How does a small protein hold on to a surface that mixes greasy side chains, polar backbone groups and lysine charges? Covering the first sheds water, but burying the others is costly unless the binder supplies a partner. The surface here belongs to triosephosphate isomerase from the Microgenomates group.

Target sequence: MTHKLLIANWKSHKTLDEAMQWVDDVGSVRHTAHTLVLCPPFPFLVPLGQRIKEKKYAIALGTQDLSPFPAGSYTGAVSVRNLKDLGVTYAIVGHSERRRYFHETIQEVANKVAMAVEENITPILCVEKETIWKQVSALENGLGKKCIVAFEPADHIGSGEPEKLDVVLSIIKEIHEAFGASVPILYGGSIDEKSSLNFLAQSKISGLLVGGASLDAKQFLKL

Starting minibinder, 65 residues: MERFDVTARYTDGTQRDFESDEASLPEDVRQHLRDAREELDRLGSVLIPMAGGEYNNFRIRRRAR

A model of the two together, with the target as the first chain:
Amino acid sequence: MTHKLLIANWKSHKTLDEAMQWVDDVGSVRHTAHTLVLCPPFPFLVPLGQRIKEKKYAIALGTQDLSPFPAGSYTGAVSVRNLKDLGVTYAIVGHSERRRYFHETIQEVANKVAMAVEENITPILCVEKETIWKQVSALENGLGKKCIVAFEPADHIGSGEPEKLDVVLSIIKEIHEAFGASVPILYGGSIDEKSSLNFLAQSKISGLLVGGASLDAKQFLKL
Amino acid sequence: MERFDVTARYTDGTQRDFESDEASLPEDVRQHLRDAREELDRLGSVLIPMAGGEYNNFRIRRRAR
Repeated sequence: MTHKLLIANWKSHKTLDEAMQWVDDVGSVRHTAHTLVLCPPFPFLVPLGQRIKEKKYAIALGTQDLSPFPAGSYTGAVSVRNLKDLGVTYAIVGHSERRRYFHETIQEVANKVAMAVEENITPILCVEKETIWKQVSALENGLGKKCIVAFEPADHIGSGEPEKLDVVLSIIKEIHEAFGASVPILYGGSIDEKSSLNFLAQSKISGLLVGGASLDAKQFLKL
Repeated sequence: MERFDVTARYTDGTQRDFESDEASLPEDVRQHLRDAREELDRLGSVLIPMAGGEYNNFRIRRRAR
């Protein structure tokens, strides 16, 4: 059995009805060798978590972000305390879209990693080639080895084409040098059914962080 | 033979506590433990993230001898 991690990052898509349908479609269809993690928008965490628990679907729950601060006077922030007891076991941290569009800094991302680890939420720390060493250097001692690291390739080719496997494997080697040899690494670029097969065949790739291909339940299940 | 107190946290957030030696731990946990040996020796415990399978993470604590 391959023990791969597939993360459905819906980003800012779906209504609640669409989210429920996706969860029913994915959760009821089959058992796979892969661990499925769903990272929905924050408003959907409670109703989807309840549905997953009631139906006993094999879908773990994660977040697309969390606050770099503990609970406190931080209007609009969703803290690890707010997430306690919601069944959240993973959190995406430092996604390139947040670094780019919400201007998250290296230090803010480091603080989010610390908050997640403190509450026993496994951080899925996103890096691009250019941020690998800057990001690991900003982490408090030992926290890098507590992360799952998602590699996000540079987006010069656009949304439709997977990165070349030899390029990905070269960068994985650099991430292992920076974060530790046993750190699980996900591929977080564009993916399709064929490239999924190729990437997941690699022992050094622990899984996928899936965006667009996660939105349709049937497409996600084919990965 | 070195013994550990282990907390295995499942991907659904539930957990199980047990005692184990290193050889009885899953292979990928054993590899992480070897890579984190300095932290385990210094702090007495280590948290090992998992990707794939049924486990979210393992917390491993040294027992006094």

Every structure and outcome here comes from computation, with nothing measured in an experiment. Each candidate is made from the best design so far, called the parent, and compared with it.

Q: In which direction does T11I move predicted binding?

A: Upward, and the candidate becomes the parent. In a binder loop, threonine touches the target's Y90 and makes a backbone hydrogen bond to T89. Isoleucine keeps that bond and trades Y90 for the target's T35 and A60. A larger, nonpolar side chain probably suits their methyl groups better.

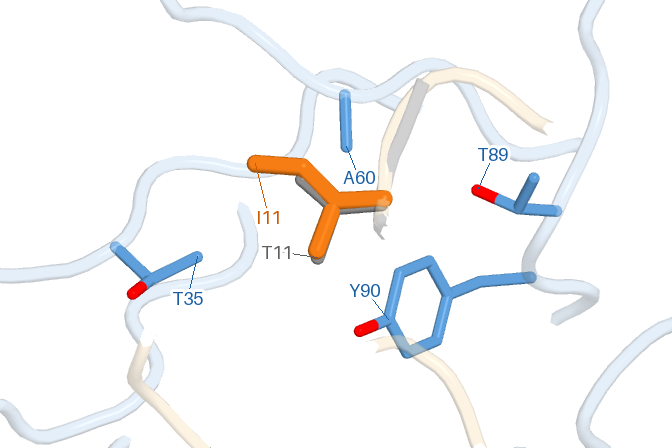
T11I near target T35, A60, T89 and Y90, with the old side chain gray, the new one orange and target residues blue. Dashes in these pictures mark polar contacts in a single prediction; the description keeps to bonds found in a majority of the models.

Q: Does I11A hurt binding?

A: Yes, predicted binding suffers badly, and the parent stays. Isoleucine rests against target T35 and A60, while the alanine candidate has no reliable bound arrangement. Taken with threonine, this suggests the position needs some bulk, preferably nonpolar.

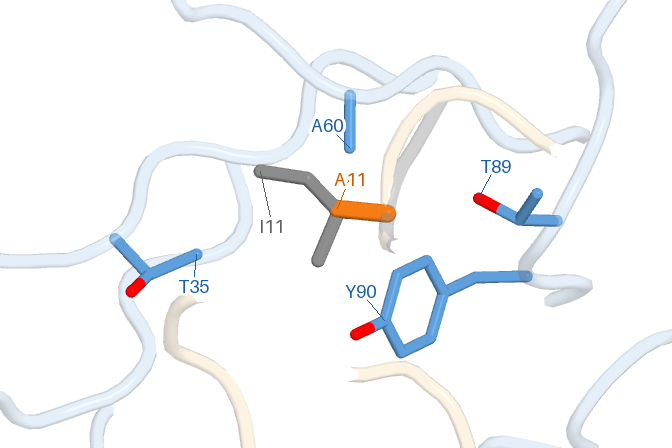
I11A laid onto the parent's pose, with target T35, A60, T89 and Y90.

Q: Does the M50E candidate outperform the parent?

A: No, it is predicted to do far worse and is dropped. This methionine, in the binder's third strand, only grazes target Y90 and I148, yet with glutamate no convincing complex forms. Such light contacts explain little, though a charge here might disturb the binder's own packing.

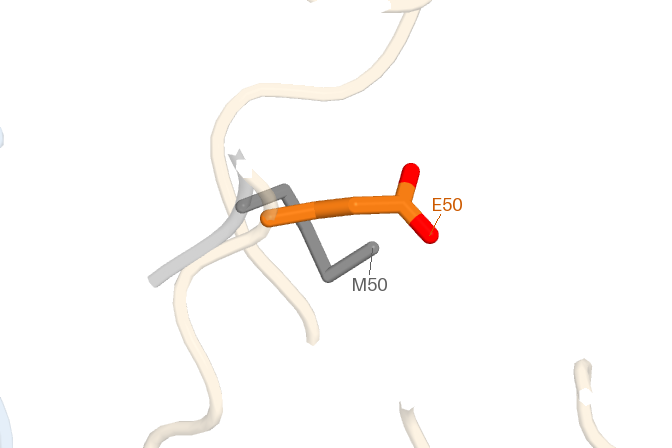
M50E laid onto the parent's pose, with no target residue near enough to draw.

Q: Does G52S compromise recognition of the target?

A: Yes, modelled recognition falls sharply, so glycine stays. It sits in a binder loop that brushes target H3, K4, L5 and T35, and serine leaves the docking uncertain. The loop may lack room for a side chain, or need backbone angles that only glycine adopts easily.

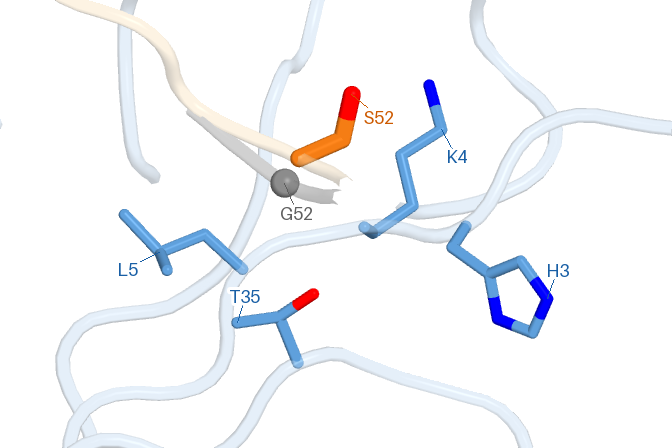
G52S with target H3, K4, L5 and T35.

Q: Is the N56F candidate a tighter or a looser binder than the parent?

A: Looser, by prediction, and it is not kept. Asparagine, in the binder's fourth strand, hydrogen-bonds to target T122 and the backbone of T89. Phenylalanine instead lies against T89 and Y90, with a backbone bond to T122. Elsewhere, binder I11 and M50 engage target Y90 and binder L47 meets target V117, but the bonds from binder I11 to target T89 and binder N57 to target N120 disappear. The ring seems to unsettle a polar network that extra packing cannot replace.

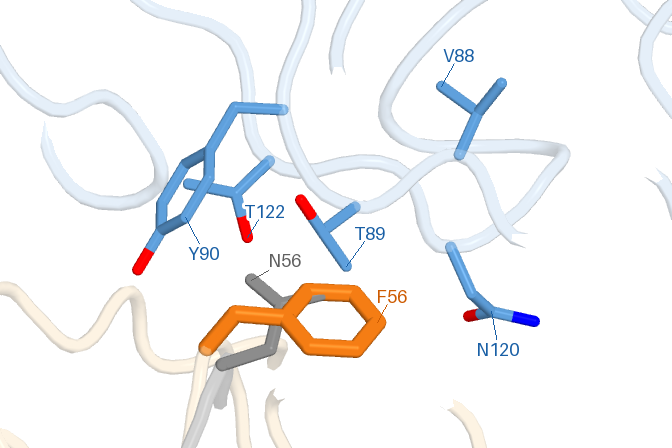
N56F with target V88, T89, Y90, N120 and T122.

Q: Which way does predicted binding go with R9N?

A: It improves, and N9 joins I11 in the new parent. Both side chains touch target N120 from the binder's first strand, so the differences lie elsewhere. Binder E39 gains packing and a salt bridge with target K145, and binder L47 reaches target V117. Binder I11 loses target T35 and A60, and binder N57 loses its bond to target N120. The shorter, neutral residue may let the binder settle toward K145.

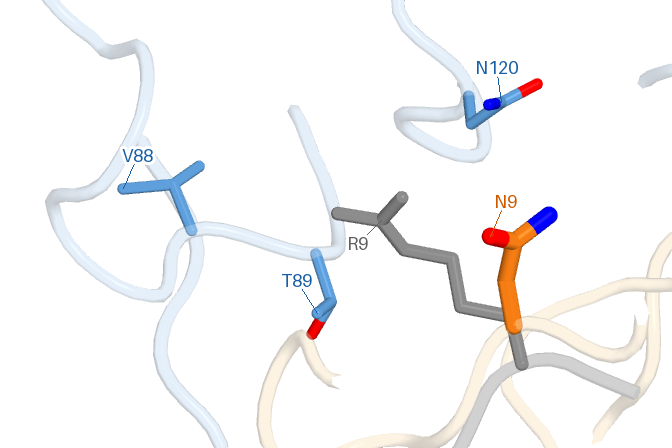
R9N with target V88, T89 and N120.

Q: Does V46I/N56S hurt binding?

A: No, the pair is predicted to help, and both changes carry forward. Position 46, in the third strand, only skims target K146 either way. At 56, serine keeps the contact with target Y90 and the backbone bond to T122, but gives up asparagine's other links to T89, N120 and T122. The contacts do not explain the gain, and neither change can be credited alone.

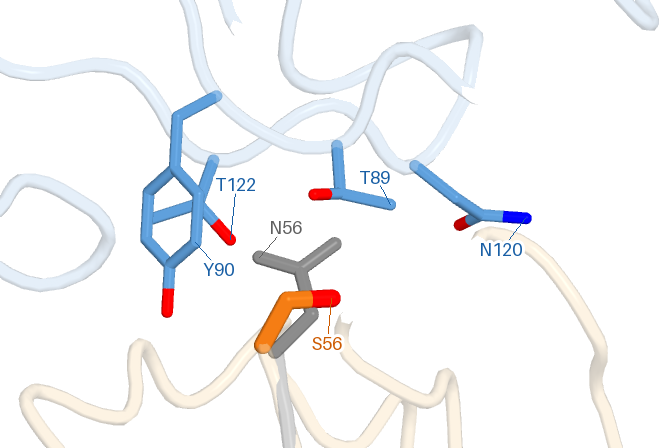
N56S with target T89, Y90, N120 and T122.

Q: Does the N57L candidate beat the parent?

A: No, its computed binding is far poorer, so asparagine stays. From the fourth strand, its amide hydrogen-bonds to target T122 and the backbone of N120, whereas leucine merely leans on N120. Binder I11 regains target A60, but binder N9 loses target N120 and binder E39 loses target K145. Similar size is apparently no substitute for hydrogen bonding here.

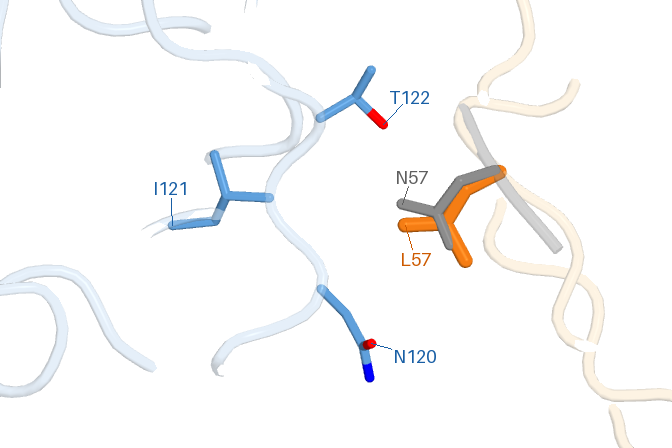
N57L with target N120, I121 and T122.

Q: Does L47E compromise recognition?

A: Yes, predicted recognition weakens, and the parent stands. Leucine in the third strand lies against target V117 and K146. Glutamate keeps those contacts and adds a salt bridge to K146. The likely cost is stripping water from a carboxylate beside a valine, which the ion pair does not repay.

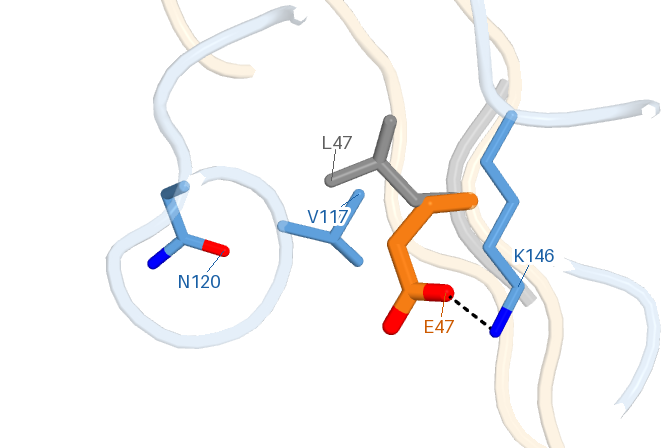
L47E with target V117, N120 and K146.

Q: Is the A36D candidate tighter or looser than the parent?

A: It is expected to be looser and is set aside. Alanine on the binder's helix hardly reaches target K145. Aspartate contacts that lysine and forms a salt bridge, but binder E39 loses its own packing and bridge there. The acids appear to compete for the same partner.

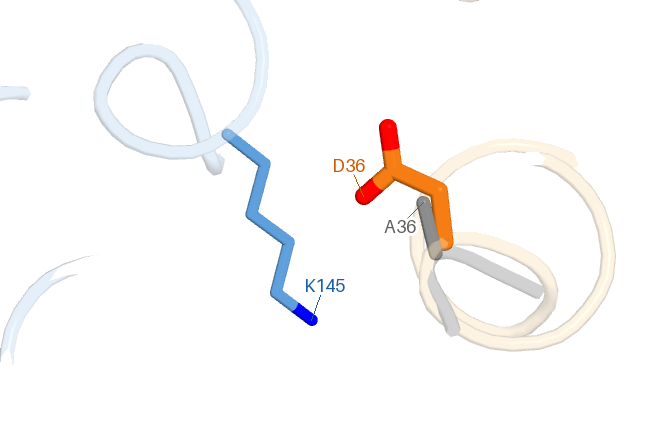
A36D with target K145.

Q: In which direction does E39R shift predicted binding?

A: Steeply downward, so glutamate remains. This helix residue lies along target K145 and pairs with its charge, while the arginine candidate finds no dependable pose. Reversing the charge probably turns attraction into repulsion near the target's K145 and K146.

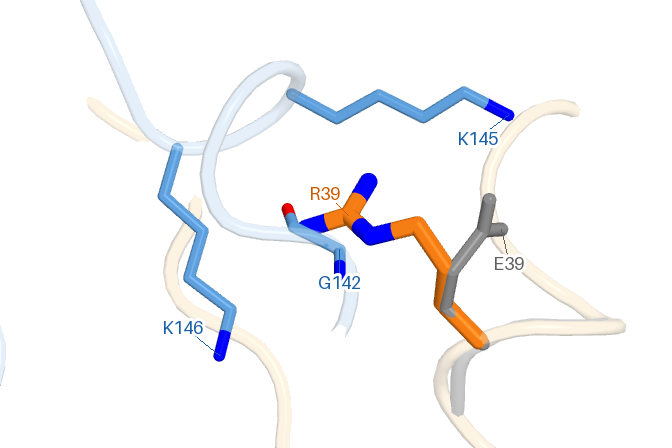
E39R laid onto the parent's pose, with target G142, K145 and K146.

Q: Does D12R hurt binding?

A: Yes, severely in the prediction, and it is discarded. The loop aspartate has only glancing contact with target G87 and T89, yet with arginine the binder cannot be placed with confidence. The contacts give no clear reason. Aspartate may help shape the turn that presents binder I11.

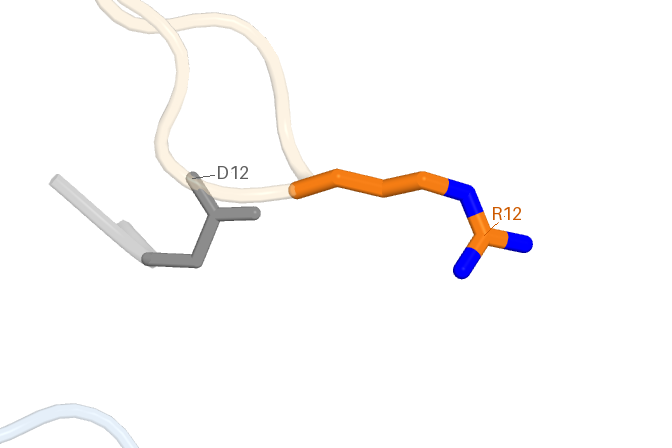
D12R laid onto the parent's pose, with no target residue near enough to draw.

Q: Does the S45W/S56K candidate outperform the parent?

A: No, it is predicted to fall far short, and neither change is kept. Binder S45, in the third strand, has no lasting target contact, while S56 sits against target Y90 and T122. The candidate yields no trustworthy complex. Lysine may crowd position 56, as phenylalanine may have, but the tryptophan could equally be responsible.

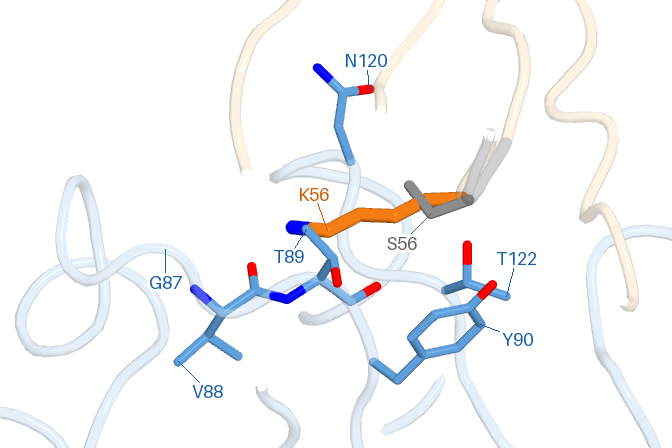
S56K laid onto the parent's pose, with target G87, V88, T89, Y90, N120 and T122.

Q: Does Y55A compromise recognition?

A: Yes, computed recognition drops greatly, and tyrosine stays. Either residue in this binder loop scarcely touches target Y90. With alanine, however, binder I11 loses its backbone bond to target T89, and binder L43 loses target N141. These distant effects suggest that the ring supports the binder's shape.

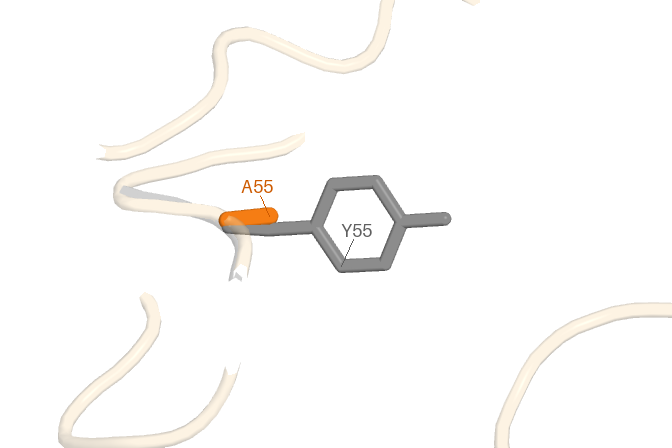
Y55A, with no target residue near enough to draw.

Q: Is the N9D candidate a tighter or a looser binder than the parent?

A: Looser in the model, so N9 stays. Aspartate retains only a faint touch on target N120. Binder I11 picks up target A60 and binder R59 settles against target N120, but R59 loses its bond to the backbone of target V117. Binder L47 also loses V117, and binder L43 loses target N141. Since asparagine beats both arginine and aspartate, this spot seems to prefer a neutral residue.

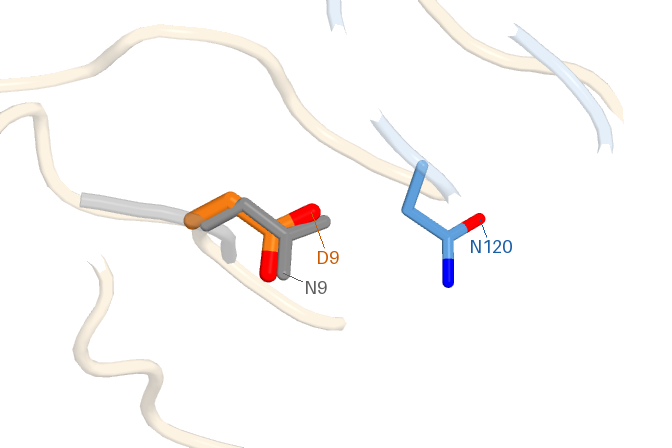
N9D with target N120.

Q: Which way does A51L move predicted binding?

A: Far downward, and the parent is unchanged. Alanine in the third strand nestles among target L5, I148 and P184, whereas leucine gives no credible docking. The chemistry matches this nonpolar patch, so size is the probable obstacle.

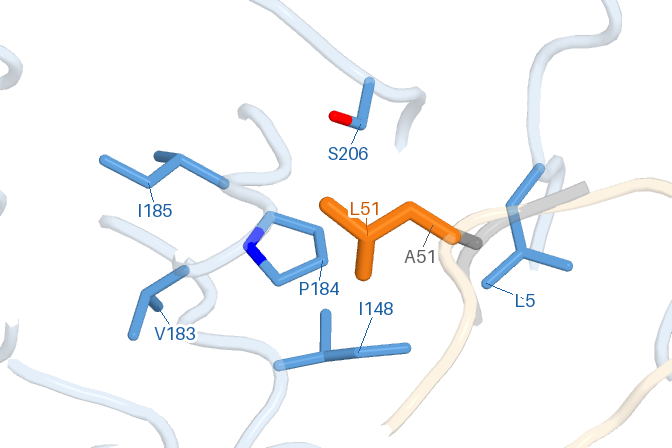
A51L laid onto the parent's pose, with target L5, I148, V183, P184, I185 and S206.

Q: Does H32W hurt binding?

A: Yes, the predicted loss is large, and histidine is retained. From the binder's helix, it touches target S182 and hydrogen-bonds to the backbones of K145 and S182. Tryptophan covers the same residues without those bonds, probably leaving their backbone groups short of partners.

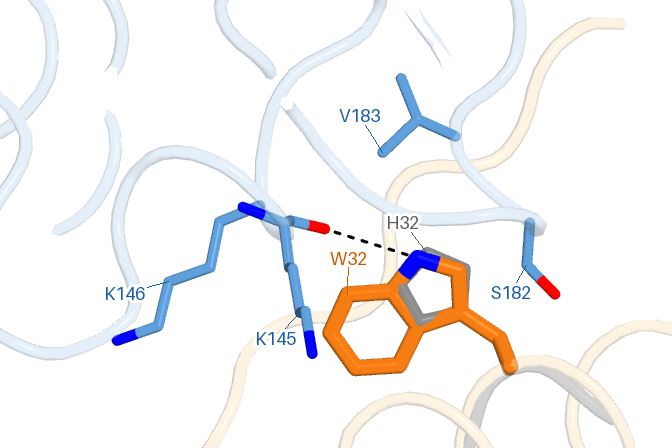
H32W with target K145, K146, S182 and V183.

Q: Does the P49I/A51M candidate outperform the parent?

A: No, it is predicted to be much weaker and is dropped. Binder P49 fits against target K146, C147 and P184, next to A51 on target L5, I148 and P184. With both replaced, no pose is reliable. Methionine may overfill the space as leucine seems to, but its effect cannot be separated from losing the rigid proline.

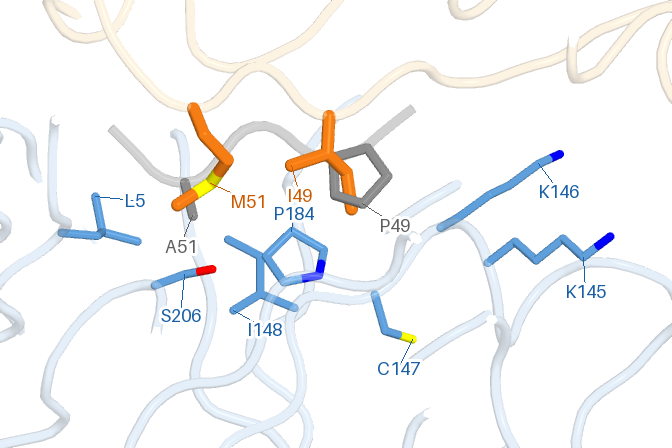
P49I/A51M with target L5, K145, K146, C147, I148, P184 and S206.

The best design overall carries R9N/T11I/V46I/N56S. It is predicted to bind far better than the start, with a confidently modelled interface.

Final sequence: MERFDVTANYIDGTQRDFESDEASLPEDVRQHLRDAREELDRLGSILIPMAGGEYSNFRIRRRAR

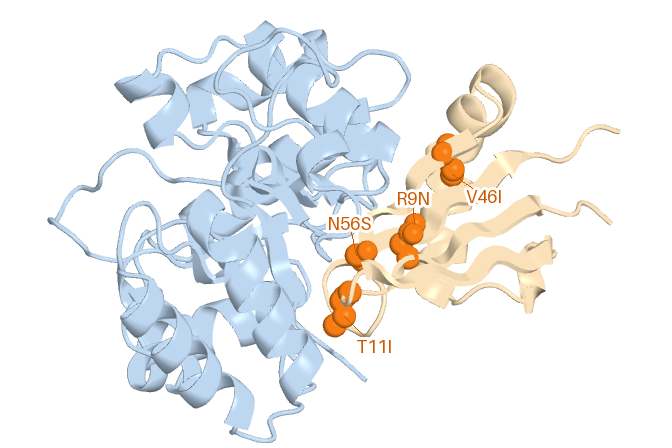
The final complex, with the target pale blue, the binder pale orange and the side chains that differ from the start as orange spheres.

Q: What does this target want from a binder?

A: The predictions favor nonpolar side chains of the right size: isoleucine at binder position 11 near target T35, leucine at 47 on target V117 and K146, and a small alanine at 51 among target L5, I148 and P184. The best design also keeps P49 beside that patch.

They favor hydrogen-bonding side chains where the target offers polar groups: binder H32 at the backbones of target K145 and S182, and binder N57 at target N120 and T122, with a neutral asparagine nearby at 9. Serine at 56 appears compatible, though its benefit is seen only together with I46. Target K145 is best served by glutamate at binder position 39.

The predictions argue against a positive charge at 39, a competing acid at 36, an acid at 47, and larger or greasier replacements at 32, 51, 56 and 57. They also favor leaving binder D12, M50, G52 and Y55 in place, since changing them is costly even though their side-chain contact with the target is slight at most.